User: My target is a phage head completion protein from Clostridium, and my binder is a nanobody.

Target sequence: MNYNLNNKIEVWDKVEVENELGEIEHKFAKIKNIWSYVVPTGGTKKDNSAEIKIKVIIRKLSLKEINNSMYFIYNKQRFNIDYHLPRFDNNDFIEVYCTLVVE

Starting nanobody: QVQLVESGGGLVQVGGSLRLSCVVSGSTFSLLSIGWYRQAPGKRREMVADIDFEGDANYAGSVKGRFTISRDNAKKTSYLQMNNVKPEDTGVYYCRLGVEDGYWGQGTQVTVSS

Here is the predicted structure of the unmutated complex.
Amino acid sequence: MNYNLNNKIEVWDKVEVENELGEIEHKFAKIKNIWSYVVPTGGTKKDNSAEIKIKVIIRKLSLKEINNSMYFIYNKQRFNIDYHLPRFDNNDFIEVYCTLVVE
Amino acid sequence: QVQLVESGGGLVQVGGSLRLSCVVSGSTFSLLSIGWYRQAPGKRREMVADIDFEGDANYAGSVKGRFTISRDNAKKTSYLQMNNVKPEDTGVYYCRLGVEDGYWGQGTQVTVSS
Repeated sequence: MNYNLNNKIEVWDKVEVENELGEIEHKFAKIKNIWSYVVPTGGTKKDNSAEIKIKVIIRKLSLKEINNSMYFIYNKQRFNIDYHLPRFDNNDFIEVYCTLVVE
Repeated sequence: QVQLVESGGGLVQVGGSLRLSCVVSGSTFSLLSIGWYRQAPGKRREMVADIDFEGDANYAGSVKGRFTISRDNAKKTSYLQMNNVKPEDTGVYYCRLGVEDGYWGQGTQVTVSS
């Protein structure tokens, strides 16, 4: 299976940062850049009334762990991760199903 | 706690080169992306380059091919090598940790003379 992973996305996650008082704060931070294939919804949609669904295909080794605090940034737009599945026809890839945050 | 200090700014002739440094004090430098931003008078602060913890870099189109961002995790330092500078590169250059509501340095002035 050939994927043209030509969409560079940012991976953001929650990290712990020590503040001026020595207290631990949790802040979102850019962890890394990864290459992906970004595909609008795999299903039929008539319009974007409430939610825009995006499928993001990445190599498994690009992001060894996907946790529930992670999100992606692509073209300055935030993709919230709903769930992910390995590709059954090629175990080197993960399909990450996302919802675009409209602000 | 977390502090960022830029240095290396100054006056440089068009077509010249300049290297900026950003020293980060505090924890977790090697786990965070570092970005360089600039602000010209009367303009909004804009991203110039960033680099993730593995060394993968992004560049603004206006500087791609001329500027190089790098990092030395042992020294907790990011560098911005500016080559073939142009008058539009004039501005205050800031480094920033890639966290929400981020930590910024004080900035270092770069002035490109024609």

What does the site look like?

Reply: It is mostly beta strand. The target offers lysines (K8, K27, K30, K32), hydrophobic residues (including W12, V15, V17, F28, A29 and I31), polar N33 and several glutamates. Numbering is sequential along each chain, with no antibody scheme. All structures and binding effects here are computed, not measured.

User: With D to Y at position 56 and G to A at position 98, is the nanobody predicted to bind less well than the parent sequence, our best so far?

Reply: No, it is predicted to bind about as well. In CDR2, Y56 gives up the aspartate's salt bridge to target K8 and its contacts with target N33. In CDR3, A98 keeps the backbone hydrogen bond to target K30. Binder Y103 gains a hydrogen bond to target K27, possibly offsetting some losses. Neither edit is kept.

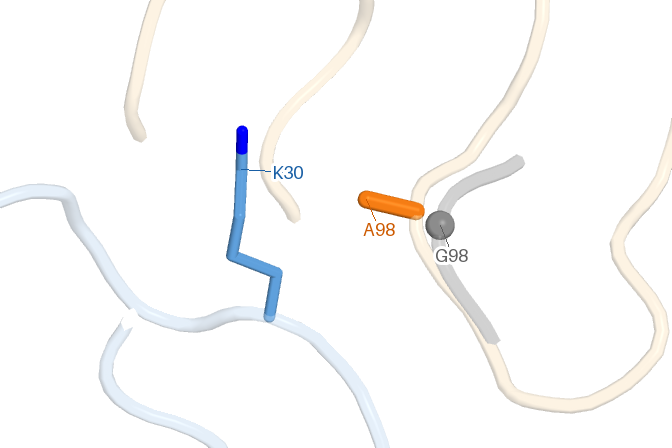
G to A at position 98 beside target K30, with the old residue gray, the new one orange and the target blue. In every panel, a dashed line is a polar contact in that particular model; the text counts only contacts that most of the models share.

User: Does D to Q at position 52 give better predicted affinity?

Reply: No, poorer predicted affinity, so D52 stays. This CDR2 aspartate rests against target K32 and hydrogen-bonds to the backbone of target N33. The glutamine candidate cannot be placed reliably, so its contacts offer no explanation.

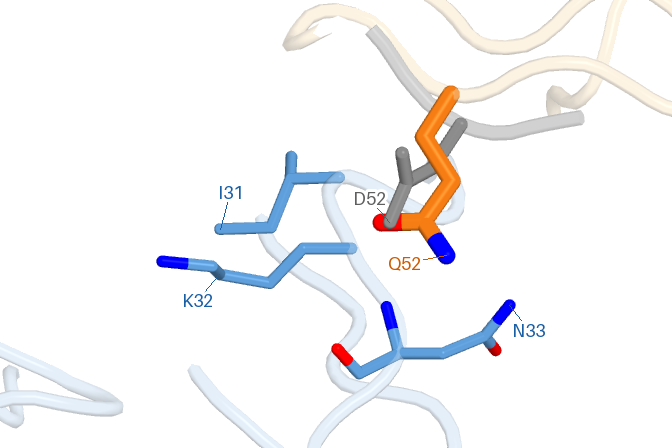
D to Q at position 52, with target I31, K32 and N33.

User: What's the binding outcome of V to L at position 99 with Y to E at position 103?

Reply: No meaningful shift is predicted. In CDR3, V99 sits against target A29, whereas L99 only grazes it and its neighbours. E103 loses the tyrosine's contact with target V17, while binder E100 gains a hydrogen bond to the backbone of target F28. The parent sequence stands.

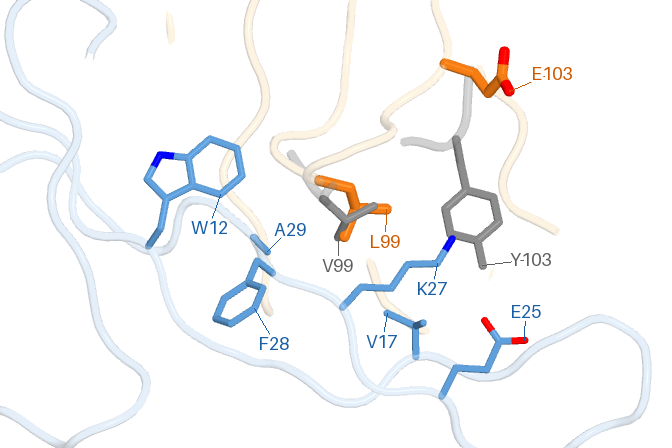
V to L at position 99 and Y to E at position 103, with target W12, V17, F28 and A29.

User: Does the candidate with N to D at position 58 bind less well in the predictions?

Reply: No, modelled binding is about the same. This CDR2 residue trades a hydrogen bond to target K8 for a salt bridge, but binder S33 loses its hydrogen bonds to target K30. The changes may cancel, and N58 stays.

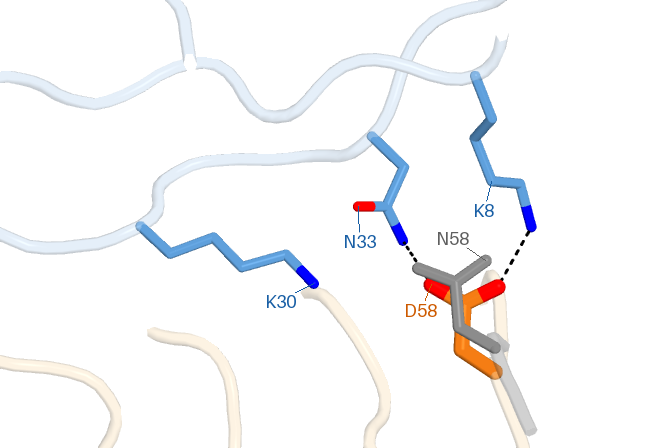
N to D at position 58, with target K8, K30 and N33.

User: Do T to L at position 28 and G to L at position 98 give better computed affinity?

Reply: Yes, better computed affinity. Binder L98 keeps the backbone bond to target K30 and adds side-chain packing that glycine cannot supply. In CDR1, T28 only brushes target E16, and L28 only brushes target E18. Binder S33 loses its backbone-to-backbone bond with K30. Covering the lysine's hydrocarbon stem may help, but the edits arrive together, so neither earns sole credit. Both enter the parent sequence.

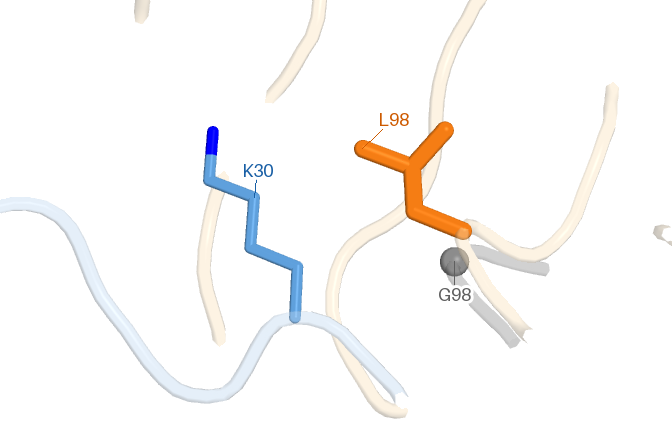
G to L at position 98, with target K30.

User: What comes of S to A at position 27?

Reply: No real change in predicted binding. The CDR1 serine hardly reaches target E18, and alanine makes no lasting contact, so there seems little to lose or gain. S27 stays.

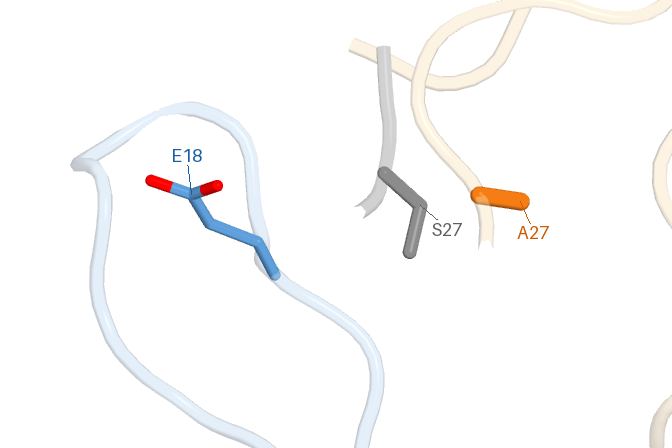
S to A at position 27, with target E18.

User: Is the candidate with L to V at position 32 expected to bind less well?

Reply: No, it is expected to bind better. In CDR1, leucine lies against target V15, while valine meets both V15 and A29. Binder L28 now reaches V15 too, and binder S33 regains its backbone pairing with target K30. The shorter side chain plausibly lets the loop settle onto this hydrophobic patch. V32 joins the parent sequence.

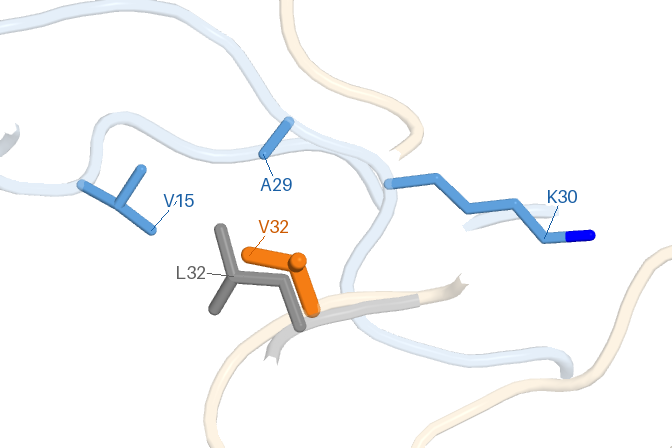
L to V at position 32, with target V15, A29 and K30.

User: Do S to A at position 33 and E to D at position 54 improve modelled affinity?

Reply: No, modelled affinity is about equal. Binder A33 loses the hydroxyl's bond to target K30 but keeps the backbone pairing and packing. In CDR2, D54 preserves the salt bridge to target K32, though binder F53 slips off that lysine. The hydroxyl looks dispensable in this pairing. Neither edit is kept.

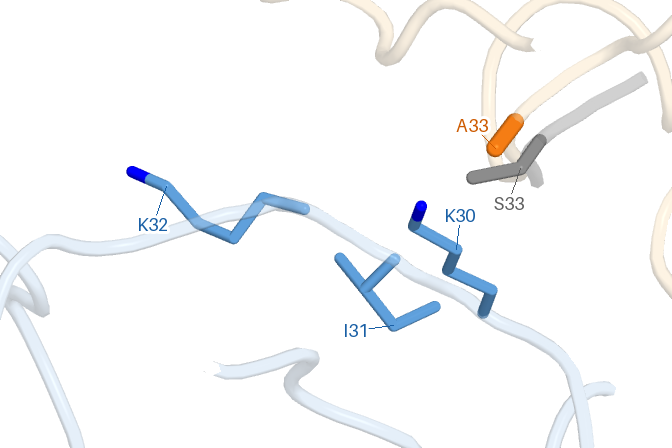
S to A at position 33, with target K30, I31 and K32.

User: What's the binding outcome of D to E at position 56?

Reply: A predicted reduction. Glutamate keeps the salt bridge to target K8, and its backbone still bonds to target N33, but the aspartate's side-chain hydrogen bond to N33 disappears. That may contribute, although the earlier tyrosine candidate loses more without a net penalty, so the contacts don't fully explain it. D56 stays.

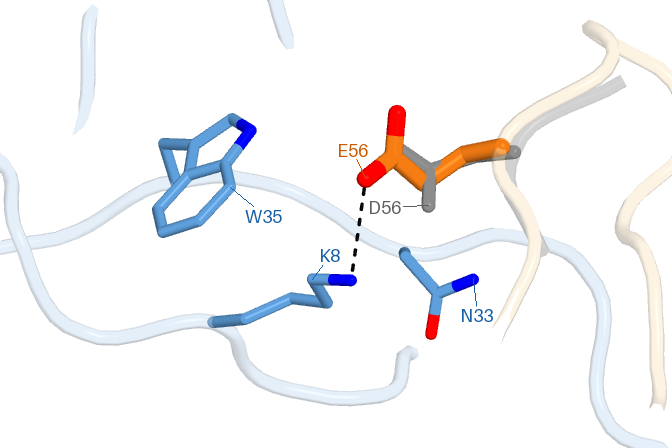
D to E at position 56, with target K8, N33 and W35.

User: With F to Y at position 53 and D to A at position 56, is predicted binding weaker?

Reply: Yes, it is predicted to be far weaker. In CDR2, F53 lies against target I31 and K32, but Y53 keeps only I31. A56 loses the contacts with target K8 and N33, and binder D52 and A57 lose hydrogen bonds too. The loop's polar network appears to loosen, but the cost cannot be assigned to either edit. Both are dropped.

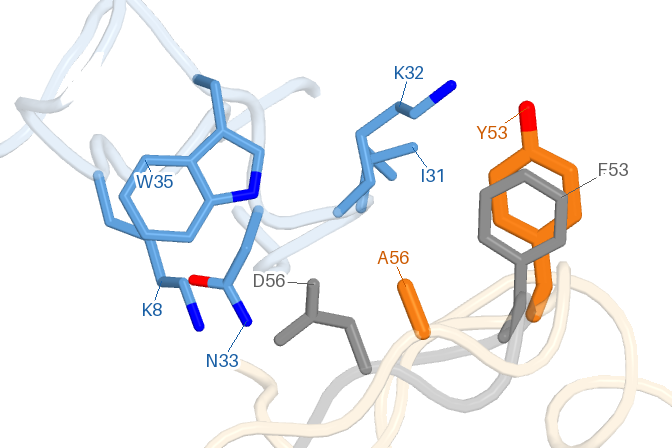
F to Y at position 53 and D to A at position 56, with target K8, I31, K32 and N33.

User: Does D to N at position 52 give better expected affinity?

Reply: No, much poorer expected affinity. Asparagine bonds to the backbone of target I31, replacing the aspartate's contacts with target K32 and N33. Binder L28, S33 and F53 also lose contacts, despite a new salt bridge from binder D101 to target K27. Since glutamine also fares poorly, negative charge probably matters among these lysines. D52 stays.

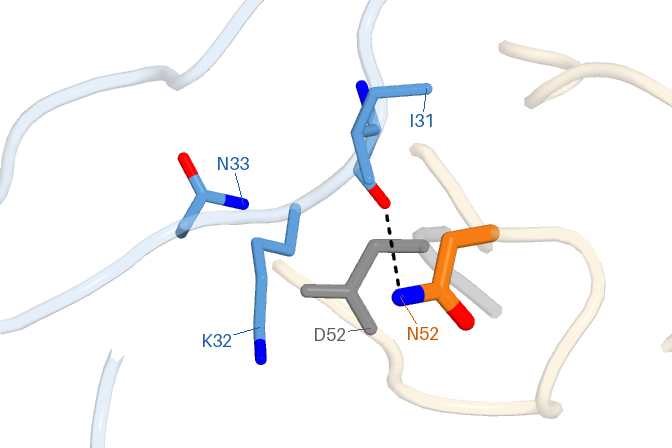
D to N at position 52, with target I31, K32 and N33.

User: What happens to binding with D to F at position 50?

Reply: A large predicted reduction. D50, in CDR2, forms a salt bridge with target K30, which phenylalanine cannot do. No trustworthy bound arrangement emerges for this candidate, so blaming the lost charge is an inference. The edit is dropped.

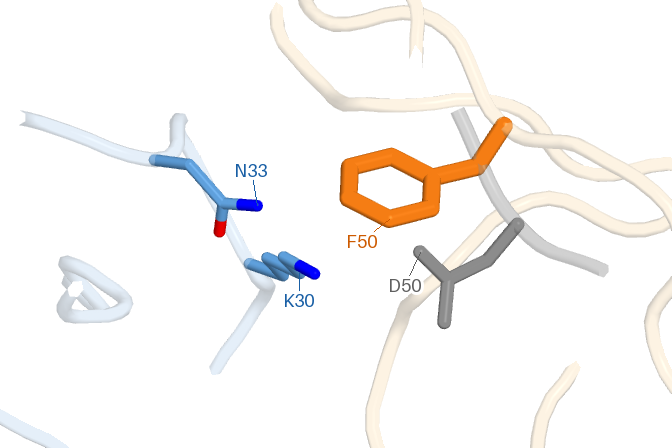
D to F at position 50, with target K30 and N33.

User: Is the candidate with V to Q at position 32 modelled to bind less well?

Reply: Yes, far less well in the predictions. Valine nestles against target V15 and A29, whereas glutamine only skims them and target K30. A longer, polar side chain seems ill suited to this patch, consistent with compact valine also beating leucine. V32 stays.

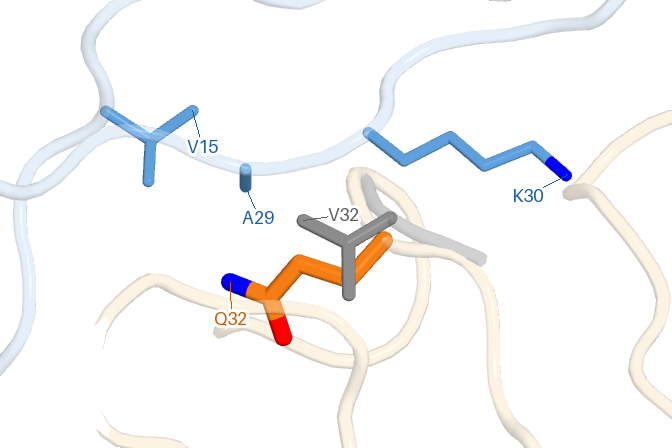
V to Q at position 32, with target V15, A29 and K30.

User: Does D to G at position 50 raise computed affinity?

Reply: No, computed affinity falls. Glycine loses the salt bridge to target K30 and puts nothing in its place, and binder D56 loses its packing against target N33. With both tiny and bulky replacements faring worse, the acid itself probably matters. D50 stays.

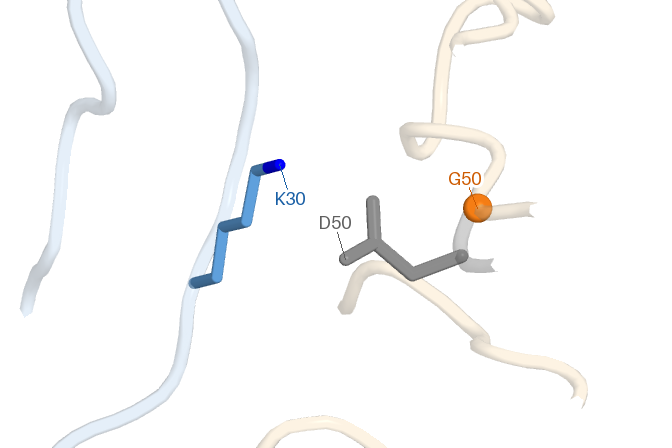
D to G at position 50, with target K30.

User: What's the binding outcome of L to V at position 98?

Reply: No meaningful predicted shift. Valine keeps leucine's backbone bond and packing with target K30 and adds contact with target W12. Binder D50, however, now sits near the like-charged target E10, which might offset that gain. L98 stays.

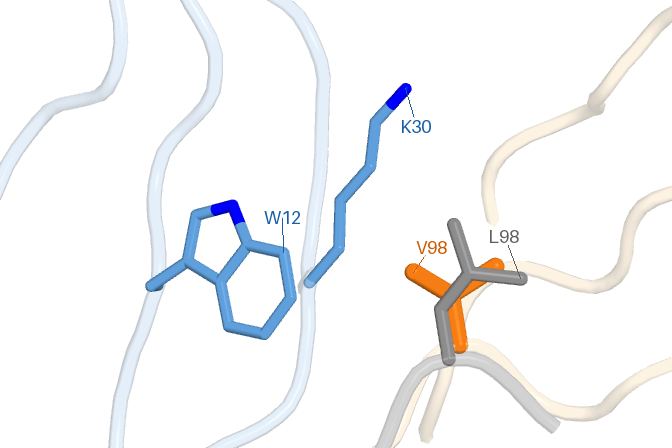
L to V at position 98, with target W12 and K30.

User: On the current parent sequence, does N to D at position 58 weaken predicted binding?

Reply: No, it is again predicted to bind about as well. The hydrogen bond to target K8 gives way to salt bridges with target K8 and K30 and a hydrogen bond to target N33. The contacts don't explain why this brings no gain. N58 stays.

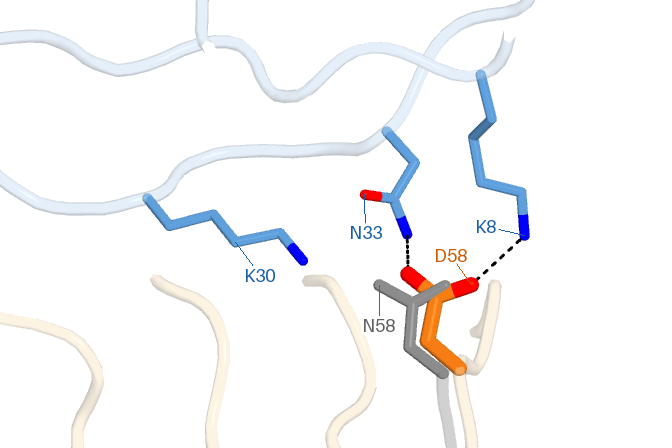
N to D at position 58, with target K8, K30 and N33.

User: Which design comes out best overall?

Reply: The one carrying T to L at position 28, L to V at position 32 and G to L at position 98. It is predicted to bind far better than the start, with moderate confidence in the modelled interface.

Final nanobody: QVQLVESGGGLVQVGGSLRLSCVVSGSLFSLVSIGWYRQAPGKRREMVADIDFEGDANYAGSVKGRFTISRDNAKKTSYLQMNNVKPEDTGVYYCRLLVEDGYWGQGTQVTVSS

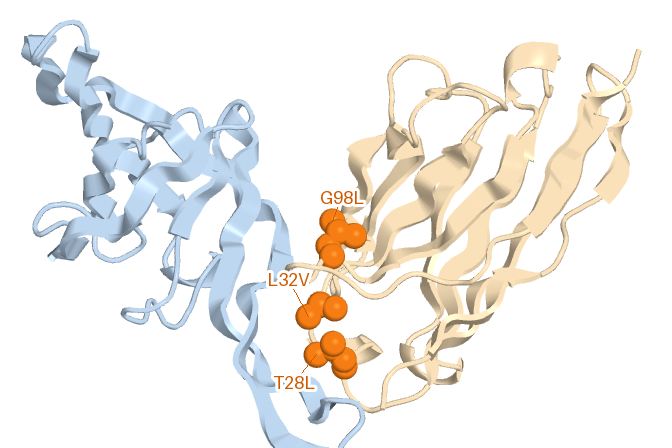
The final complex, with the target pale blue, the binder pale orange and side chains that differ from the start as orange spheres.

User: So what does this target want from a binder?

Reply: The predictions favor an acidic CDR2 facing the target's lysines. The clearest cases are binder D50, paired with target K30, and binder D52, beside target K32 and N33. Binder D56, linking target K8 and N33, is preferred to glutamate, though the evidence at that position is mixed. Binder F53 covers target I31 and K32, and either acid at position 54 reaches K32.

They also favor hydrophobic packing, especially compact valine at binder position 32 against target V15 and A29. Binder L28 ends up against target V15 and V17, and either leucine or valine serves at position 98, against target K30. Backbone hydrogen bonds tie binder positions 33 and 98 to target K30, and position 100 to target F28.

The predictions argue against removing the charge at binder positions 50 or 52, even with a similar amide, putting a long polar side chain at 32, or combining tyrosine at 53 with alanine at 56. Extra salt bridges are no guarantee either, since an acid at position 58 brings no predicted gain.